The target is a PqqD family protein from an unclassified Streptomyces, with the sequence: MKYQVSDGVRIQPISIPGRFFVFSVDPHAILQIDAKSALVIKIAASAQDAEEAVSLYASATKSELSDARISFERISQQLIDSGILTKSL

The starting design is an 81-residue minibinder: SEKETQALFLKFVKSMLKSEGLLDEFEAAVGDRKKLRKVLRKLFAVIWKTMPVINEDGDDGEYSEDTIFNAFFDPVVKILQ

Here is the predicted structure of the unmutated complex.
Amino acid sequence: MKYQVSDGVRIQPISIPGRFFVFSVDPHAILQIDAKSALVIKIAASAQDAEEAVSLYASATKSELSDARISFERISQQLIDSGILTKSL
Amino acid sequence: SEKETQALFLKFVKSMLKSEGLLDEFEAAVGDRKKLRKVLRKLFAVIWKTMPVINEDGDDGEYSEDTIFNAFFDPVVKILQ
């Protein structure tokens, strides 16, 4: 299993620390995300598969692998539900 | 790149302005910061009503509409300079 960032999605840093806009032009959409969610997007864009993604997230957040898996999967599902990420085999 | 993202952000803003019938007012407001803020405030009132937030830890709390509007407005002004 692998995550991908949907085409045309961009992360816009803003002046509020730890807060970001995520937007796309066509179809136009915008939402706010926190730093952990921004990290999940960045990891999903580069990881080879879901297991590497969870491992990279655990390392970056300095958390136990089991806790990192729960958090990563919860955040990634919200991003999928919002159209920011997709799953593929 | 940062320049590419900024250009796309302006395109995004213009796409939303067109959808809301505000694009002509926006174009007339270029070069006038007070008029620009006014038209973008109208647009943002629409965005704000349904703007999704993913905040897993909840550690930042909720920011006011004015605070997030300024975070939306300031990049547009920078791009148009």
């Amino acid at each position: 299993m692998k995550y991908q960032v949907s085409d045309g999605v961009r992360i816009q840093p803003i002046s509020i620390p730890g807060r970001f806009f995520v937007f796309s032009v066509d179809p136009h959409a915008i939402l706010q995300i926190d730093a952990k969610s921004a990290l999940v997007i960045k990891i999903a864009a580069s990881a080879q598969d879901a297991e590497e993604a969870v491992s990279l997230y655990a390392s970056a957040t300095k958390s136990e692998l089991s806790d990192a898996r729960i958090s990563f999967e919860r955040i990634s599902q919200q991003l999928i539900d919002s159209g920011i990420l997709t799953k593929s085999l | 790149s940062e320049k590419e993202t900024q250009a796309l952000f302006l395109k995004f803003v213009k796409s939303m302005l067109k959808s809301e019938g505000l694009l002509d007012e926006f174009e007339a407001a270029v070069g006038d910061r007070k008029k620009l803020r006014k038209v973008l405030r109208k647009l943002f009132a629409v965005i704000w009503k349904t703007m999704p937030v993913i905040n897993e830890d909840g550690d930042d709390g909720e920011y006011s509409e004015d605070t997030i509007f300024n975070a939306f407005f300031d990049p547009v002004v920078k791009i148009l300079q």

The site spans the target's strands and neighbouring helices. Binder helices 1 and 4 cover a nonpolar patch formed by target Phe21, Phe23 and Ile30. A long binder loop runs beside the target strand carrying Gln32 and Asp34, and reaches the target's positively charged Lys36 and Arg74. All structures and outcomes here come from computation, not from experiment. Each mutant is made from the current lead, at first the starting design, and compared with it.

## Mutant 1: Helix 1 and the loop

Phe9Ser/Met51Phe/Pro52His/Asn55Arg is predicted to weaken binding greatly. In the lead, binder Phe9 rests on target Phe21 and Phe23, binder Met51 fits against target Phe21, Ile30, Leu31 and Gln32, and binder Pro52 pairs its backbone with target Gln32. The mutant cannot be placed reliably on the target, so its contacts are unknown and no single change can be blamed.

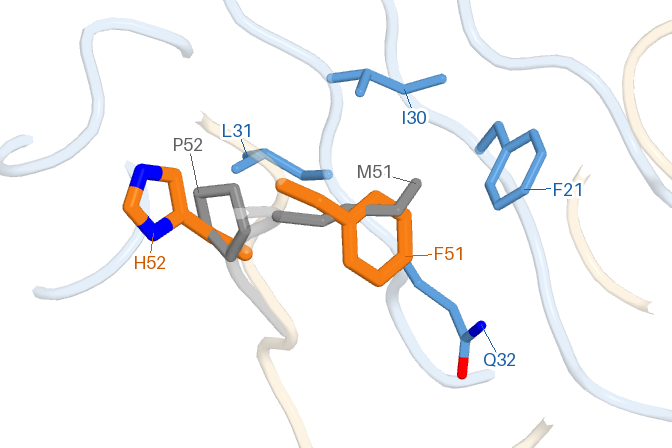
Met51Phe/Pro52His beside target Phe21, Ile30, Leu31 and Gln32, with old side chains gray, new ones orange and target residues blue. The close-ups each come from a single predicted structure, whose polar contacts are dashed; the text goes by what most predictions agree on, which may be fewer bonds.

## Mutant 2: Position 19

Ser19Asp, in helix 1, leaves predicted binding about the same. The serine only grazes target His28, whereas aspartate lies against it and forms a hydrogen bond. That bond may do little more than replace bonds to water, and the change is not kept.

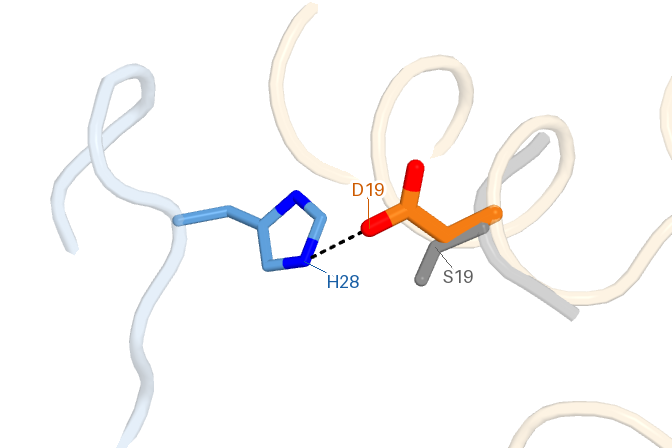
Ser19Asp beside target His28.

## Mutant 3: Position 63

The loop change Tyr63Ser is predicted to be harmful. Tyrosine leans on target Ile16 and Arg19, which serine scarcely reaches, and the backbone of binder Gly61 loses its hydrogen bond to target Arg19. The broad ring probably supplies packing that a short polar side chain cannot.

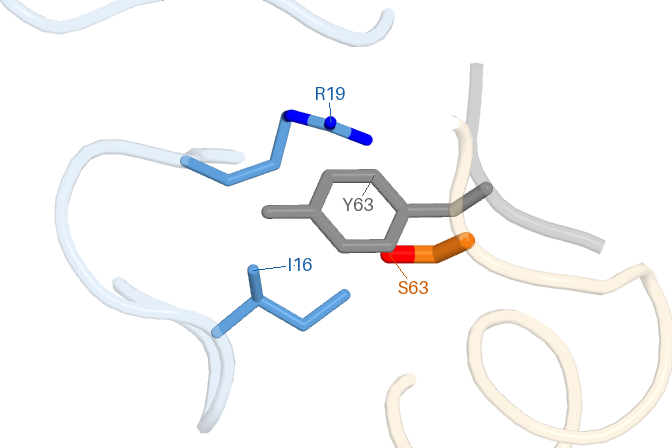
Tyr63Ser with target Ile16 and Arg19.

## Mutant 4: Position 16

Met16Arg, in helix 1, is predicted to be harmless. Both long, flexible side chains lie against target His28, which may explain the tolerance. Binder Ser15 loses its hydrogen bond to that histidine at no evident cost. The starting design remains the current lead.

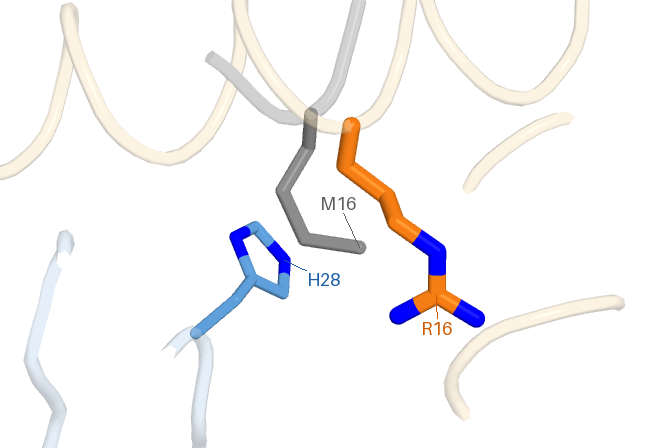
Met16Arg beside target His28.

## Mutant 5: The loop and helix 4

Together, Ile54Val/Asp57Glu/Tyr63Asn/Ala71Pro are predicted to be very harmful. Binder Val54 keeps the backbone pairing with target Gln32 and Asp34, but touches target Leu31 in place of Ile33. Binder Glu57 gives up the salt bridge to target Lys36, binder Asn63 leaves target Ile16 and Arg19, and binder Pro71 loses target Phe21. Removing the tyrosine plausibly contributes, as in mutant 3, and proline may strain helix 4, but the effects are not separated.

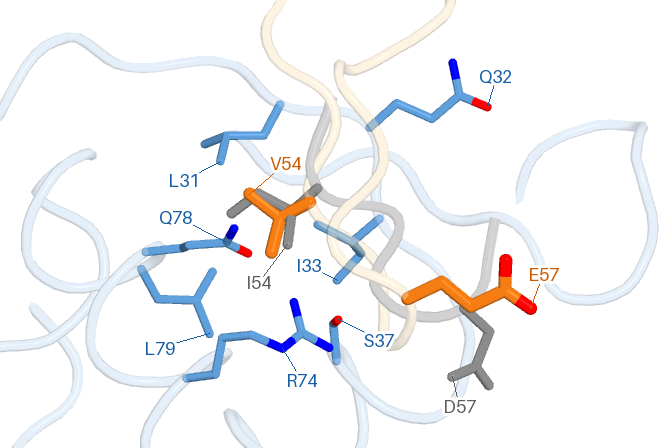
Ile54Val/Asp57Glu with target Leu31, Gln32, Ile33, Arg74, Gln78 and Leu79.

## Mutant 6: Position 68

Ile68Val, in helix 4, has little effect on predicted binding and is not adopted. Valine, shorter by one carbon, still reaches target Phe21 and Gln32, which probably suffices. Elsewhere, binder Ala71 gains contact with target Ile16, while binder Gly61 loses its bond to target Arg19.

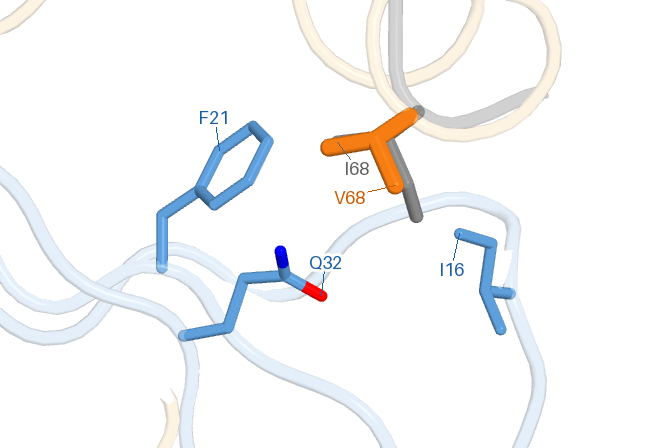
Ile68Val among target Ile16, Phe21 and Gln32.

## Mutant 7: Position 53

Val53Tyr is predicted neither to strengthen nor to weaken binding. This loop valine touches only target Gln32, while tyrosine also covers target Arg19, Ile33 and Asp34 and hydrogen-bonds to the arginine. Around it, the loop trades interactions: for example, binder Glu56 leaves target Arg74 and replaces binder Asp57 as the partner of target Lys36. Gains and losses may cancel, and the lead keeps its valine.

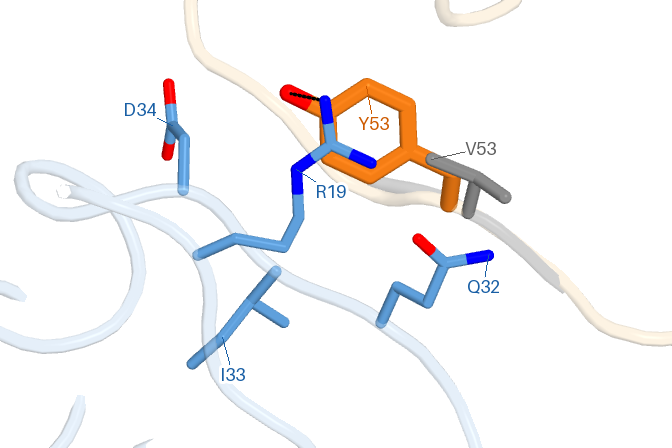
Val53Tyr with target Arg19, Gln32, Ile33 and Asp34.

## Mutant 8: Helix 1 and position 53

Leu8Ala/Phe12Trp/Met16His/Val53Ala is predicted to weaken binding. Binder Trp12 adds contact with target Val25 and hydrogen bonds to the backbone of target Ser24 and Ala29, but binder residues 8 and 11 both lose touch with that valine. Binder His16 and Ala53 keep their predecessors' partners, while binder Gly61 and Thr67 lose target Arg19 and Ile16, respectively. The lost contacts may outweigh the new ones, though no change is isolated.

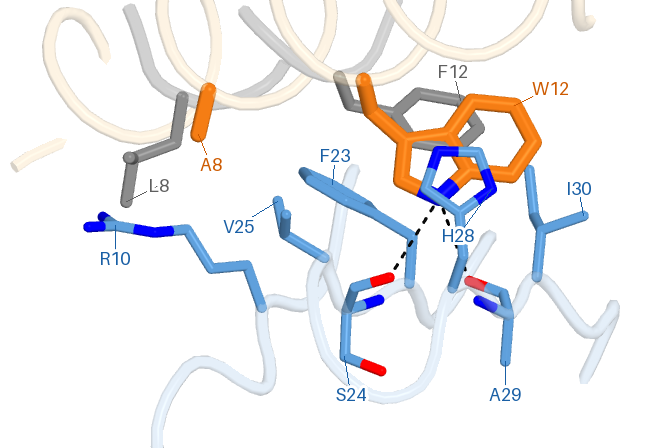
Leu8Ala/Phe12Trp with target Arg10, Phe23, Ser24, Val25, His28, Ala29 and Ile30.

## Mutant 9: Position 11

Lys11Ala, in helix 1, is predicted to be harmless. Alanine still meets target Val25, suggesting that the lysine's charged tip adds little here. The current lead is still the starting design.

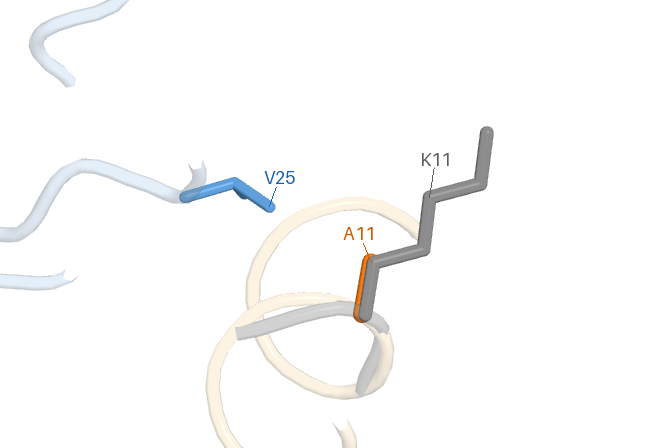
Lys11Ala beside target Val25.

## Mutant 10: Position 16 and the loop

Met16Arg/Glu56Pro/Gly58Asp/Glu62Asn is predicted to strengthen binding and becomes the current lead. Binder Arg16 stays on target His28. Binder Pro56 retains contact with target Ile75 but forfeits the salt bridge to target Arg74 and the backbone hydrogen bond to target Asp34, against which binder Asn55 now settles. Binder residues 58 and 62 have no lasting contact before or after, and binder Ser15 and Ala71 lose their links to target His28 and Phe21, respectively.

These contacts do not explain the gain. Because Met16Arg alone is neutral, the loop changes are the likelier source. Proline might stiffen the loop in its bound shape, but no mutant tests it alone.

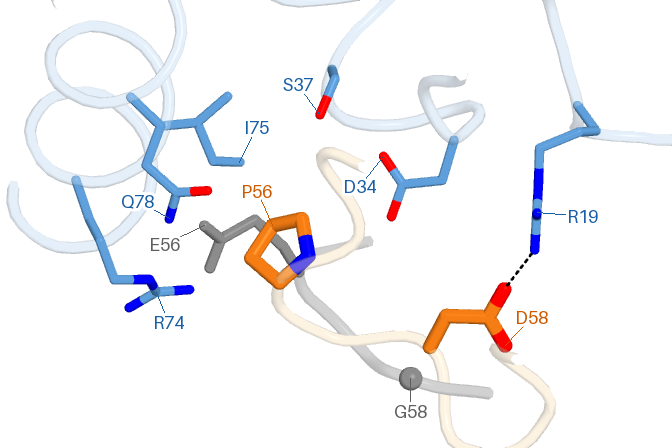
Glu56Pro/Gly58Asp with target Arg19, Asp34, Ser37, Arg74, Ile75 and Gln78.

## Mutant 11: Position 72

With Phe72Met, in helix 4, binding is predicted to weaken. Methionine touches target Phe21 and Ile30 just as phenylalanine does, but nearby contacts shift, and binder Phe9 exchanges target Phe21 for Ile30. A rigid aromatic ring may organize this cluster better than a flexible chain.

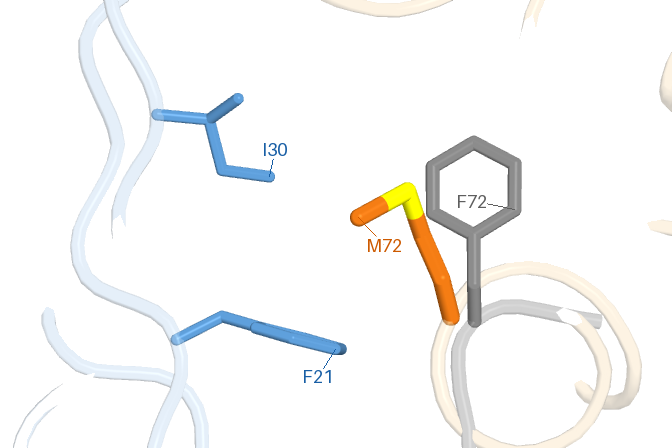
Phe72Met against target Phe21 and Ile30.

## Mutant 12: Position 68 revisited

Ile68Val, now made in mutant 10, is again predicted to be neutral. Contact with target Phe21 and Gln32 persists, so either branched nonpolar side chain seems adequate. The lead retains isoleucine.

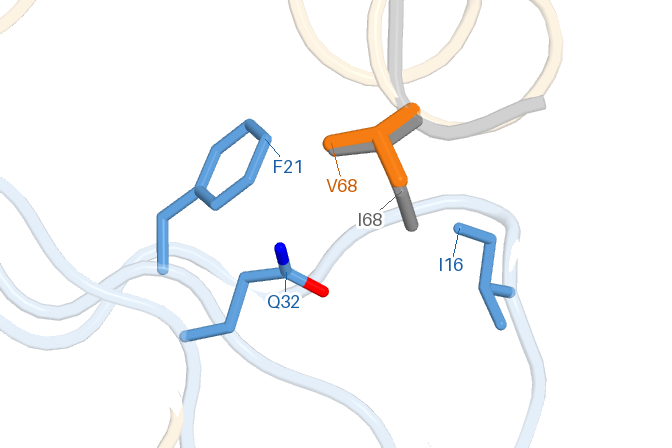
Ile68Val with target Ile16, Phe21 and Gln32.

## Mutant 13: Position 55 and helix 4

Asn55Gln/Thr67Ile/Ile68Leu/Ala71Gln is predicted to weaken binding sharply. Binder Gln71 forms new hydrogen bonds to target Pro13 and Ser15, binder Leu68 swaps target Gln32 for Ile14, and binder Ile67 stays on target Ile16. Meanwhile, binder Gln55 all but leaves target Asp34, and binder Phe12, Met51 and Phe72 lose target Ala29, Phe21 and Ile30, respectively. The combined changes appear to shift the binder, gaining polar bonds at the expense of central packing.

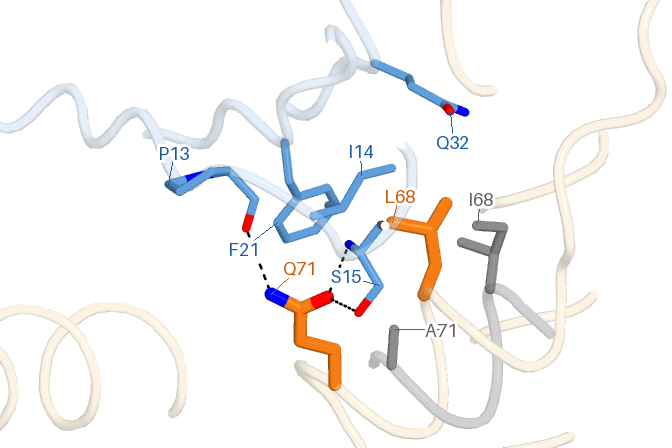
Ile68Leu/Ala71Gln with target Pro13, Ile14, Ser15, Phe21 and Gln32, the old binder superimposed on the new pose.

## Mutant 14: Position 55

Asn55Met, in the loop, is predicted to be harmful. Asparagine touches target Asp34, methionine extends to target Arg19 and Ile33 as well, and the backbone of binder Ile54 gains a hydrogen bond to target Ser37. Added contacts do not account for the decline. Possibly a longer, nonpolar side chain is poorly suited to these charged neighbours.

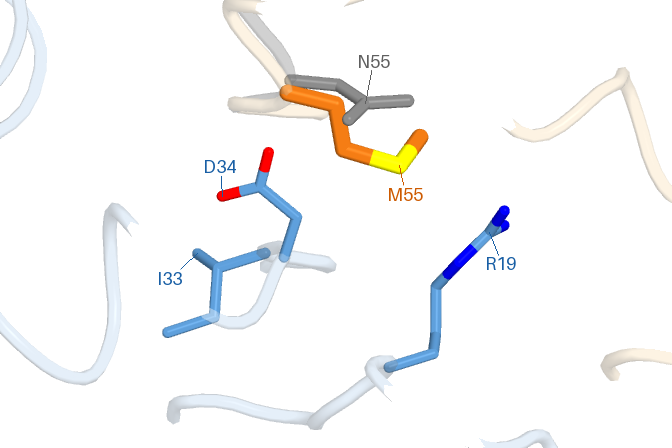
Asn55Met among target Arg19, Ile33 and Asp34.

## Mutant 15: Position 75

Pro75Val, in helix 4, is predicted to be helpful and joins the changes of mutant 10 in the current lead. Proline only brushes target Gln12, whereas valine sits against it. Target Ile30 also passes from binder Phe72 to binder Phe9. The benefit may come from closer packing, or from giving the helix a backbone NH group, which proline lacks.

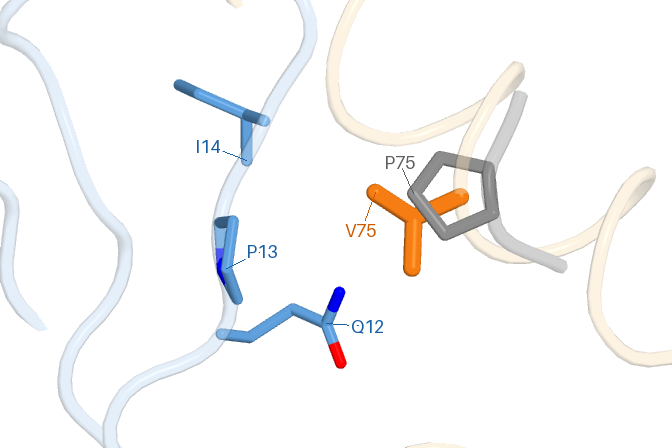
Pro75Val beside target Gln12, Pro13 and Ile14.

## Mutant 16: Along the loop

For Met51Thr/Val53Tyr/Ile54Gln/Tyr63Trp, the prediction is much weaker binding. Binder Thr51 retains only target Ile30. Binder Gln54 loses both the backbone pairing with target Gln32 and Asp34 and the packing against target Gln78 and Leu79, and binder Pro52 also comes unpaired. Binder Tyr53 and Trp63 preserve the earlier contacts at their positions. Since Val53Tyr alone is tolerated in the starting design, the polar replacements at 51 and 54 are plausible causes, though neither is isolated.

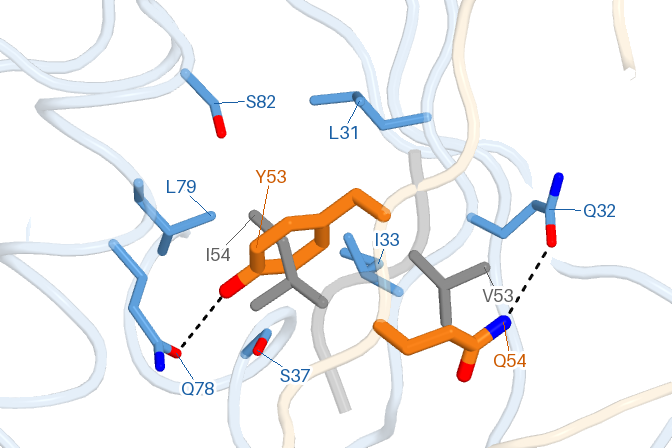
Val53Tyr/Ile54Gln with target Leu31, Gln32, Ile33, Ser37, Gln78, Leu79 and Ser82.

## What the target asks of a binder

The best design is mutant 15, which carries Met16Arg/Glu56Pro/Gly58Asp/Glu62Asn/Pro75Val and is predicted to bind more strongly than the start, with a confidently modelled interface. Its sequence is: SEKETQALFLKFVKSRLKSEGLLDEFEAAVGDRKKLRKVLRKLFAVIWKTMPVINPDDDDGNYSEDTIFNAFFDVVVKILQ

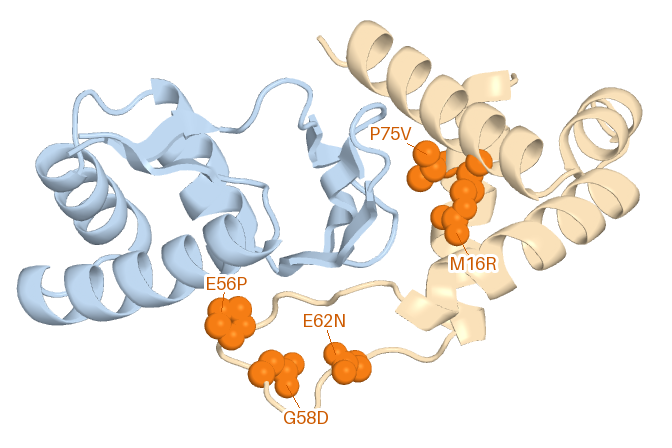
The final complex, with the target pale blue, the binder pale orange and side chains that differ from the start shown as orange spheres.

The predictions favor aromatic cover for target Phe21, Phe23 and Ile30, supplied by binder Phe9, Phe12 and Phe72, and a large ring such as binder Tyr63 against target Ile16 and Arg19. Single changes support this at positions 63 and 72. They also favor a loop whose backbone, at binder Pro52 and Ile54, pairs with target Gln32 and Asp34, apparently anchored by nonpolar side chains at 51 and 54, although that evidence comes from combined changes.

Elsewhere on the binder, the predictions prefer valine to proline at 75 and asparagine to methionine at 55. Pro56, Asp58 and Asn62 are favored as a group alongside Arg16, and Asp57 offers a negative charge to target Lys36 and Arg74. Binder positions 11, 16, 19, 53 and 68 tolerate the single changes tried. The predictions argue against removing the interface rings, disturbing the paired loop, or accepting new hydrogen bonds at the cost of established nonpolar packing.